Tuning a minibinder against a MarR-family regulator

A lone tryptophan lies among the leucines, valines and charged residues of a largely helical surface. That surface is our site, on a MarR-family DNA-binding transcriptional regulator from Actinokineospora.

Here is the target: MTTQSPVRAHDTTTTPVPTACGTDPDAGVNTAVVAAVVDLQVALRQFDEWYAAARDLHPIDLRAVIVVGCHHRTENRYPTPSLVAARLCLTTSSATSLIARLTATGLLQRVRDDRDRRLVRVELTDTGWALLADHHVRLGGFLPRGGLSGPFAEWLAAVTAGIRGDHRPDTLAPTGPTTGHDDTGPGAGR

And here is our 64-residue starting minibinder: SGKKYSAEQITAMEGVELLTFLLYFQLDRMKAQGVDEDEYNAQRAAAEEAISLATKALMEFLKQ

In silico complex, binder last:
């Protein structure tokens, strides 16, 4: 990449050229993109934990609803349990338990595939779609209105900053101030 | 490979998945809002290019 418009004459620099390991001409950009993506993931994980706690959901239950709904929107069909497990990084037994729990609570349902009856698909119920729609409204507040424009890393940073600054769910908490903060999951009493 | 990924590598994999979700979510919003077809197609192309870039960057990171 030539960041300088004026072509520079001869490199009289004595600085050694960094090793071109990996043969990818965009190695520096790739490193920055990974770092920005990791930072985004951390910020979104915290938001989803707050969102889930405000609705008396486990964070992984919320993630499953998101995965199922988004797969349907992008692939025009619902995922199999196997795909849900893969997308959530769960073992098969954990995904089976999760899907059973969400089916029992009315967010998901299982149906046989019309074209291959050996396949079971996981669908959102109307309640599951309503949850996803509400989550989407809040998430939309973090996204730049003009869509993806300009340098990708700047777009990522803007989304991450929005997540950190724009979601302050104190008004959504079910209890008073000092609920035990540590843990991990349960945000109990929120 | 058949080896375990580091915690940072797992986080990056999850991050690319979330990024993919966010970009398609934004496209879905634009479609629902009735954005002009040419603008929608341009944004879809940009999102797919961004996902490709992030996936390529992830694959290089997973080799480390």
């Amino acid at each position: 990449m030539t960041t300088q418009s004026p072509v520079r004459a001869h490199d009289t620099t004595t600085t050694p050229v960094p090793t071109a390991c990996g043969t990818d001409p965009d190695a520096g950009v790739n490193t920055a993109v990974v770092a920005a993506v990791v930072d985004l993931q951390v910020a979104l994980r915290q938001f989803d934990e707050w969102y889930a706690a405000a609705r008396d959901l486990h964070p992984i239950d919320l993630r499953a609803v998101i995965v199922v709904g988004c797969h349907h929107r992008t692939e025009n069909r619902y995922p199999t349990p196997s795909l849900v497990a893969a997308r959530l990084c769960l073992t098969t037994s954990s995904a089976t338990s999760l899907i059973a729990r969400l089916t029992a609570t009315g967010l998901l349902q299982r149906v046989r595939d019309d074209r291959d009856r050996r396949l079971v698909r996981v669908e959102l119920t109307d309640t599951g779609w309503a949850l996803l729609a509400d989550h989407h409204v809040r998430l939309g507040g973090f996204l730049p209105r003009g869509g993806l424009s300009g340098p990708f890393a700047e777009w990522l940073a803007a989304v991450t900053a929005g997540i950190r600054g724009d979601h302050r769910p104190d008004t959504l908490a079910p209890t008073g101030p000092t609920t035990g903060h540590d843990d991990t999951g349960p945000g109990a009493g929120r | 490979s058949g080896k375990k990924y580091s915690a940072e590598q797992i986080t990056a994999m999850e991050g690319v998945e979330l990024l993919t979700f966010l970009l398609y979510f934004q496209l879905d919003r634009m479609k629902a809002q009735g954005v002009d077809e040419d603008e929608y197609n341009a944004q879809r192309a940009a999102a797919e290019e961004a996902i490709s870039l992030a996936t390529k960057a992830l694959m290089e990171f997973l080799k480390q």

The binder meets the target through two helices. Every structure and binding effect we discuss is a prediction, not a measurement. Each mutant is built on the best design so far, the working design, and compared with it.

1. From what the model says, F21N likely enhances binding greatly. Phe21, on the binder's first helix, lies against the target's Cys70 and His136, whereas Asn21 makes no lasting contact. The binder shifts: its Phe25 reaches the target's Cys70 and Arg73, and its Leu19 trades Phe152 for Leu40. Perhaps the bulky ring was obstructing a better fit. This becomes the working design.

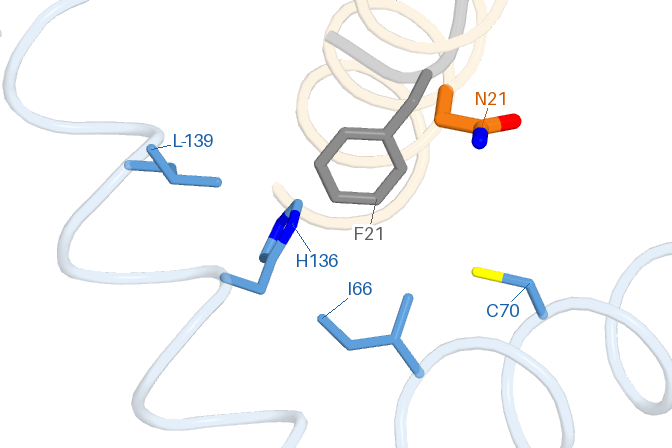
F21N near the target's Cys70 and His136, with the old side chain gray, the new one orange and target residues blue. In every panel, a dashed line is a polar contact in that particular model; some don't hold up in repeat predictions, and the text doesn't count them.

2. After L18G/L23W, predicted affinity is far lower. Leu18 had rested against the target's Gln41, Leu44 and Arg45, while Leu23 only grazed Trp155. The model cannot place this mutant reliably. Glycine removes a side chain and tends to loosen helices, and tryptophan adds bulk, so either could be responsible.

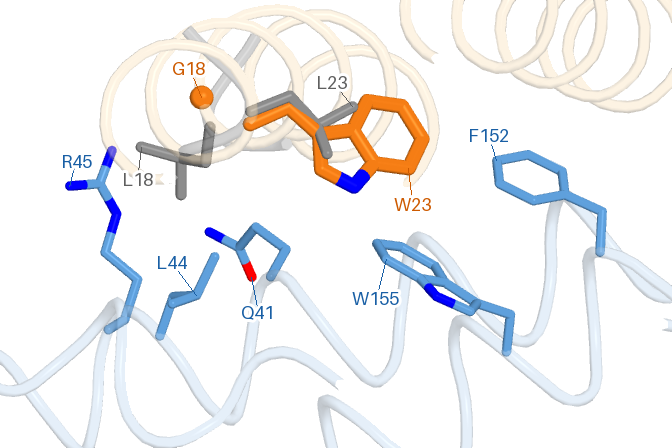
L18G/L23W overlaid on the earlier pose, with the target's Gln41, Leu44, Arg45 and Trp155.

3. With G15I/F25R, the binder is expected to hold the target far less firmly. Gly15 sat near the target's Val37 and Gln41, and Phe25 against Cys70, Arg73 and His136. No dependable pose emerges. Isoleucine may crowd the first spot, or the new arginine may repel the target's Arg73.

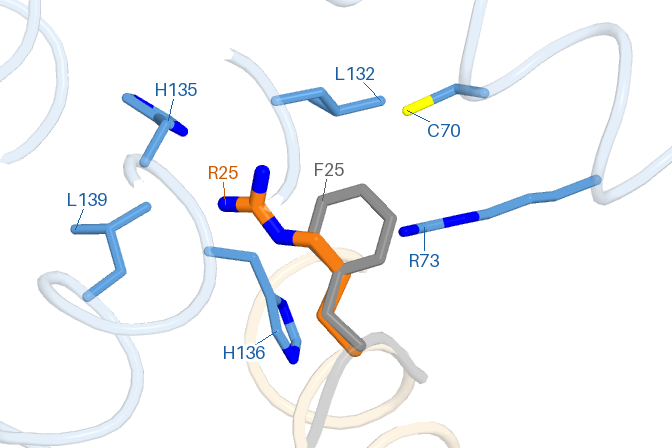
F25R overlaid on the earlier pose, near the target's Cys70, Arg73 and His136.

4. With L18R/L22I, modelled binding comes out stronger than for the working design. Arg18 keeps the old contact with the target's Leu44, gives up Gln41 and Arg45, reaches Ile66 and forms a salt bridge with Asp48. Ile22 adds Leu44 to its hydrophobic partners Leu139 and Leu143, and the pose shifts. Arginine's long stem and charged tip plausibly suit this mixed patch, though either replacement could contribute. We carry both forward.

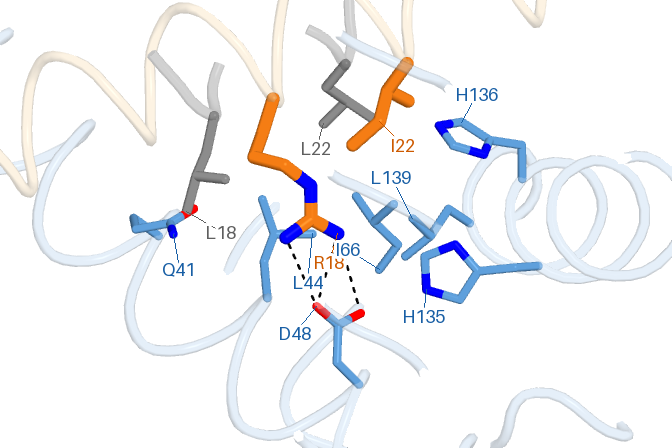
L18R/L22I among the target's Leu44, Asp48, Ile66 and Leu139.

5. The binder bearing R18T/L23M is predicted to underperform the working design. Thr18 still touches the target's Leu44 and hydrogen-bonds to Gln41, but loses Asp48 and Ile66. Met23 contacts Trp155 where leucine met Leu143. The binder's Glu14 also loses its hydrogen bond to Gln41. The missing salt bridge is a plausible cause, although not an isolated one.

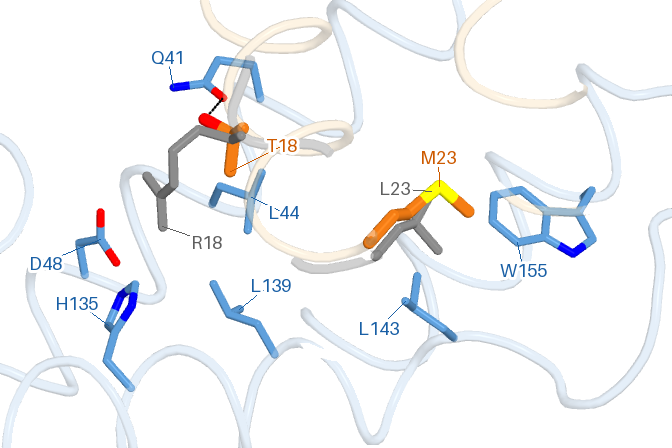
R18T/L23M with the target's Gln41, Asp48, Leu143 and Trp155.

6. The model suggests that L19W/I22V/R29E diminishes binding. Trp19 retains the target's Leu40 and Trp155 and adds Phe152 and Leu156. The shorter Val22 exchanges Leu44 and Leu143 for His136 and Phe142, and Glu29 only skims Val137, which arginine had leaned on. Extra hydrophobic contact at one position apparently fails to offset the other changes.

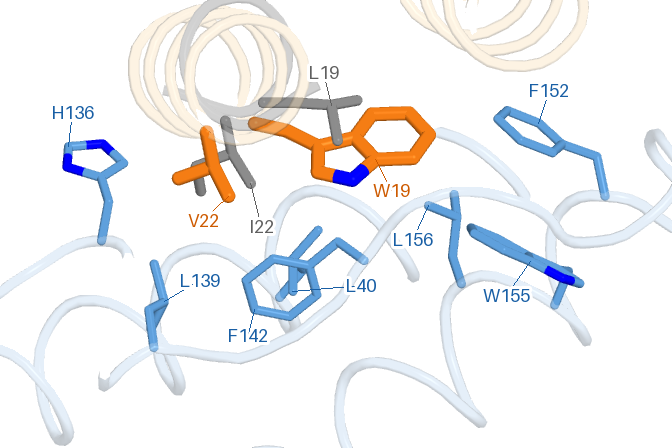
L19W/I22V beside the target's Leu40, Leu139, Phe152 and Trp155.

7. After E17L/Q26R, computed affinity is about the same. Leu17 cannot keep glutamate's salt bridge with the target's Arg87. Gln26 had hydrogen-bonded to the backbone of the target's His136, and Arg26 bonds instead to that of Leu143 and Pro144. Losses and gains may cancel, or neither may matter much. The working design stays.

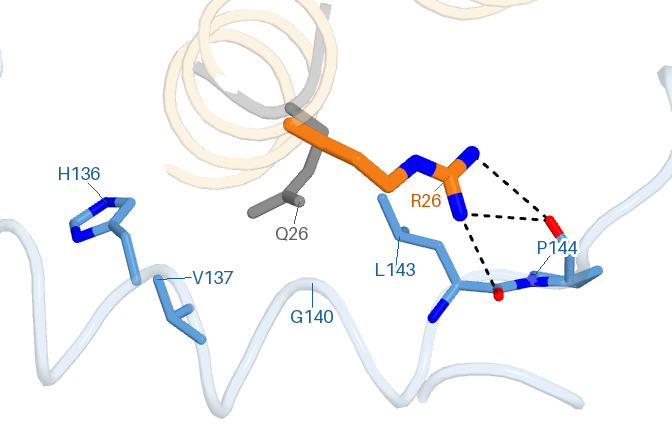
Q26R near the target's His136, Leu143 and Pro144.

8. With A12Y/G15L/F25W, the modelled grip on the target is much weaker. Tyr12 scarcely reaches the target's Val38, while Leu15 presses against Val37 and Gln41, which glycine only approached. Trp25 keeps His136 but swaps Arg73 and Ala133 for Val137 and Gly140. The pose moves, and the binder's Glu14 leaves Gln41. Together, these larger side chains may push the first helix out of place.

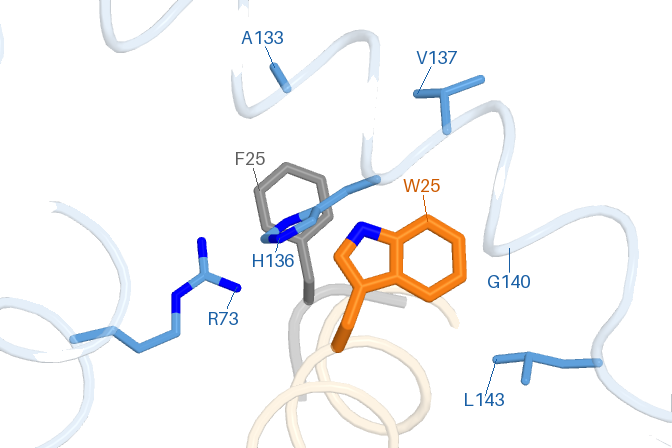
F25W with the target's Arg73, His136, Val137 and Gly140.

9. With R18E/L19V, predicted binding falls far below the working design's, and the model finds no convincing arrangement. Arg18 had paired with the target's Asp48, which glutamate would be expected to repel. Valine is also shorter and less comfortable in a helix than Leu19, which touched the target's Leu40 and Trp155. Both may hurt.

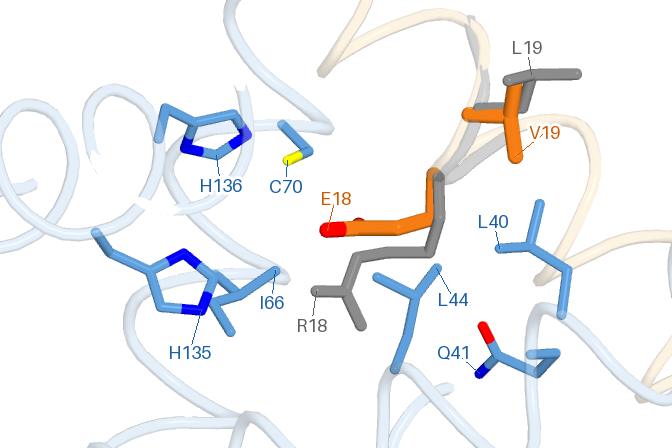
R18E/L19V overlaid on the earlier pose, near the target's Leu40, Leu44 and Ile66.

10. The binder bearing E17A/L19W/F25Y badly underperforms the working design in the prediction, with no trustworthy pose. Alanine cannot form the bridge to the target's Arg87, tryptophan enlarges the side chain facing Leu40 and Trp155, and tyrosine adds a hydroxyl near Ala133 and His136. Earlier mutants lose that bridge or carry Trp19 at less cost, so suspicion falls on Tyr25 or the combination.

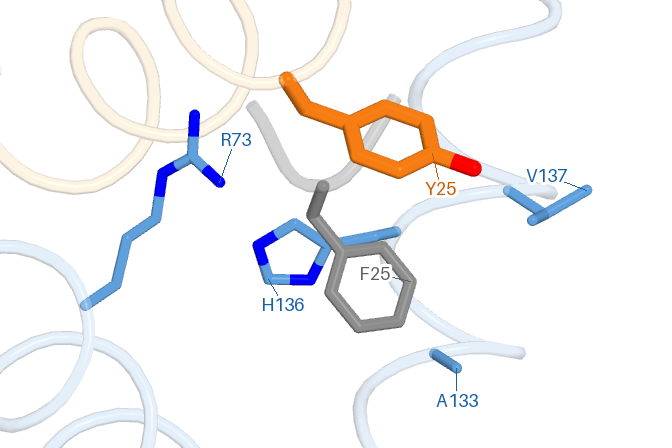
F25Y beside the target's Arg73, Ala133 and His136.

11. According to the model, A57K likely diminishes binding severely. Ala57, on the binder's second helix, nestles against the target's Asn30 and Val33. With lysine there, the binder has no reliable placement. This single replacement suggests that the spot has too little room for a long, charged side chain.

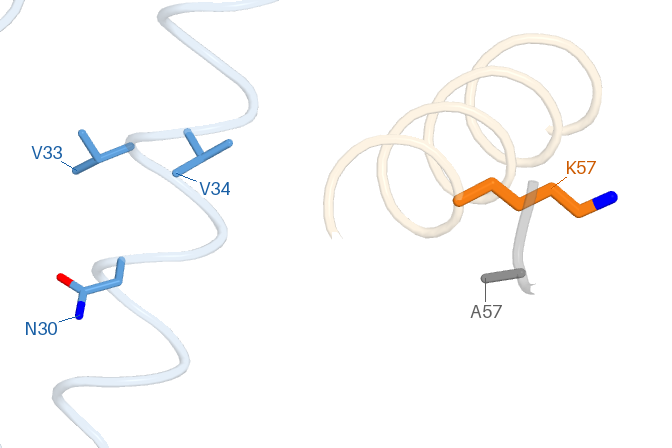
A57K next to the target's Asn30, Val33 and Val34.

12. After Q26L/A42E/A47D, predicted affinity is higher. Leu26 lies against the target's Val137, giving up glutamine's hydrogen bond to the His136 backbone and its contacts with Gly140 and Leu143. Second-helix positions 42 and 47 have no steady partner before or after. Elsewhere, the binder's Tyr24 takes over Arg73 from Phe25, which gains the target's Leu132. Better hydrophobic contact may help, but we cannot apportion the credit. All three replacements join the working design.

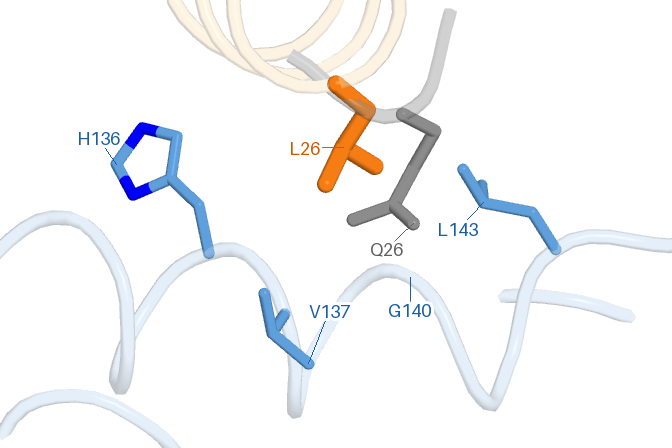
Q26L with the target's His136, Val137, Gly140 and Leu143.

13. With A50N/A54G, the binder is predicted to hold on far less firmly, and its position becomes uncertain. Both alanines had met the target's Phe152. Asparagine brings a polar group to that ring, glycine removes a methyl, and both favor helices less than alanine. The fit or the second helix itself may suffer.

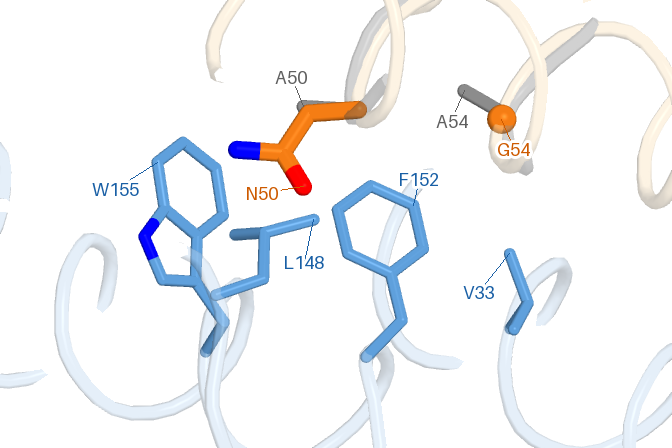
A50N/A54G overlaid on the earlier pose, near the target's Leu148, Phe152 and Trp155.

14. With E14H/E17Y/L53F, computed binding comes out far weaker, again without a credible pose. Glu14 had hydrogen-bonded to the target's Gln41 and paired with Arg45, and Glu17 had paired with Arg87. Both negative charges disappear, while Leu53, against the target's Phe152, becomes bulkier. Lost charge pairing, crowding or both could explain it.

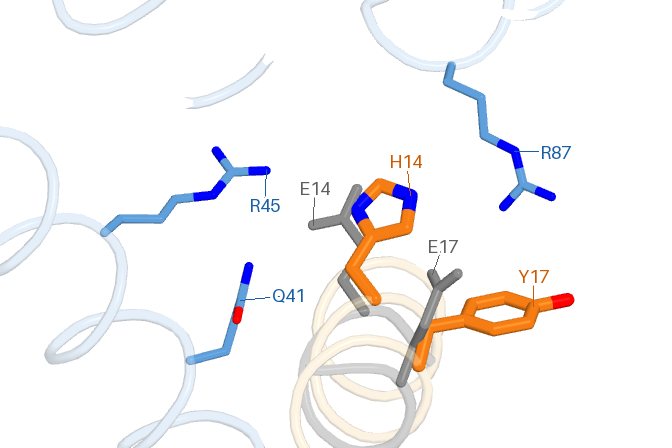
E14H/E17Y overlaid on the earlier pose, with the target's Gln41, Arg45 and Arg87.

15. The binder bearing D28E/K56E/L58Y is expected to fall well short of the working design. Asp28 and Leu58 only brushed the target's Arg73 and Val34, respectively, but Lys56 formed a salt bridge with the target's Asp26. The model offers no secure pose. Reversing that charge is the obvious suspect, though the other replacements may contribute.

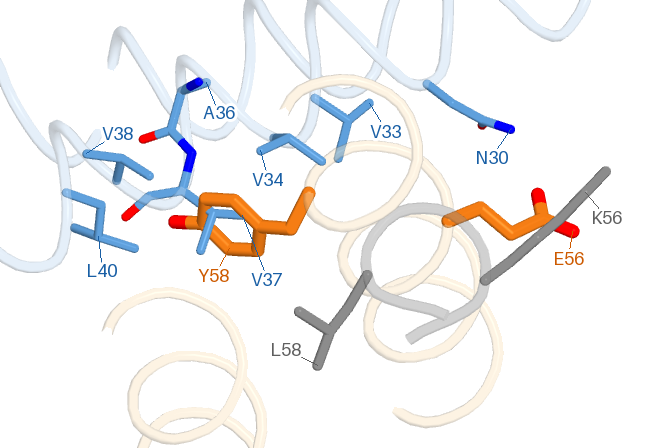
K56E/L58Y overlaid on the earlier pose, near the target's Asn30, Val33 and Val34.

16. From what the model says, E8L/A46T likely has little effect on binding. Leu8 settles against the target's Val38, and Thr46 against Gly147 and Leu148, where the old side chains hardly reached. These added contacts bring no clear predicted benefit, so neither replacement is kept.

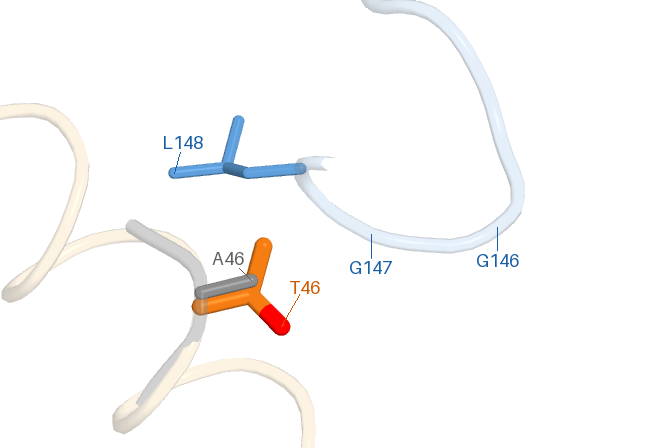
A46T beside the target's Gly146, Gly147 and Leu148.

The best design overall is therefore mutant 12, carrying L18R/F21N/L22I/Q26L/A42E/A47D, and it is predicted to bind far better than the start.

Its sequence is: SGKKYSAEQITAMEGVERLTNILYFLLDRMKAQGVDEDEYNEQRAADEEAISLATKALMEFLKQ

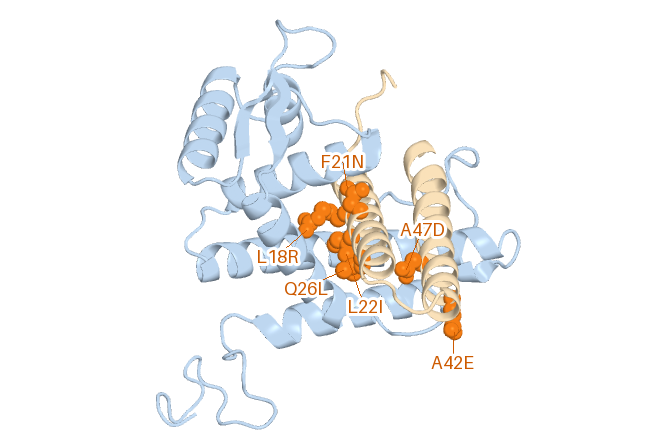
The whole final complex, with the target pale blue, the binder pale orange and side chains that differ from the start as orange spheres.

So what does this target want? On the binder's first helix, the predictions favor hydrophobic side chains of moderate size: Leu19 by the target's Trp155, Ile22 among Leu44, His136 and Leu139, Phe25 against Trp129, Leu132 and Ala133, and Leu26 on Val137. Position 21 does much better with asparagine than phenylalanine. On the second helix, they favor alanines at 50 and 54 and leucine at 53 around the target's Phe152, and alanine at 57 against Asn30 and Val33.

They also favor complementary charges, pairing the binder's Glu14, Arg18 and Lys56 with the target's Arg45, Asp48 and Asp26, respectively. The bridge from the binder's Glu17 to Arg87 looks more negotiable.

The clearest things to avoid, judging by single replacements, are phenylalanine at 21 and lysine at 57. Less certainly, because they come with other changes, the predictions discourage acids at 18 or 56, bulk at 15, glycine at 18 or 54, and replacing Phe25.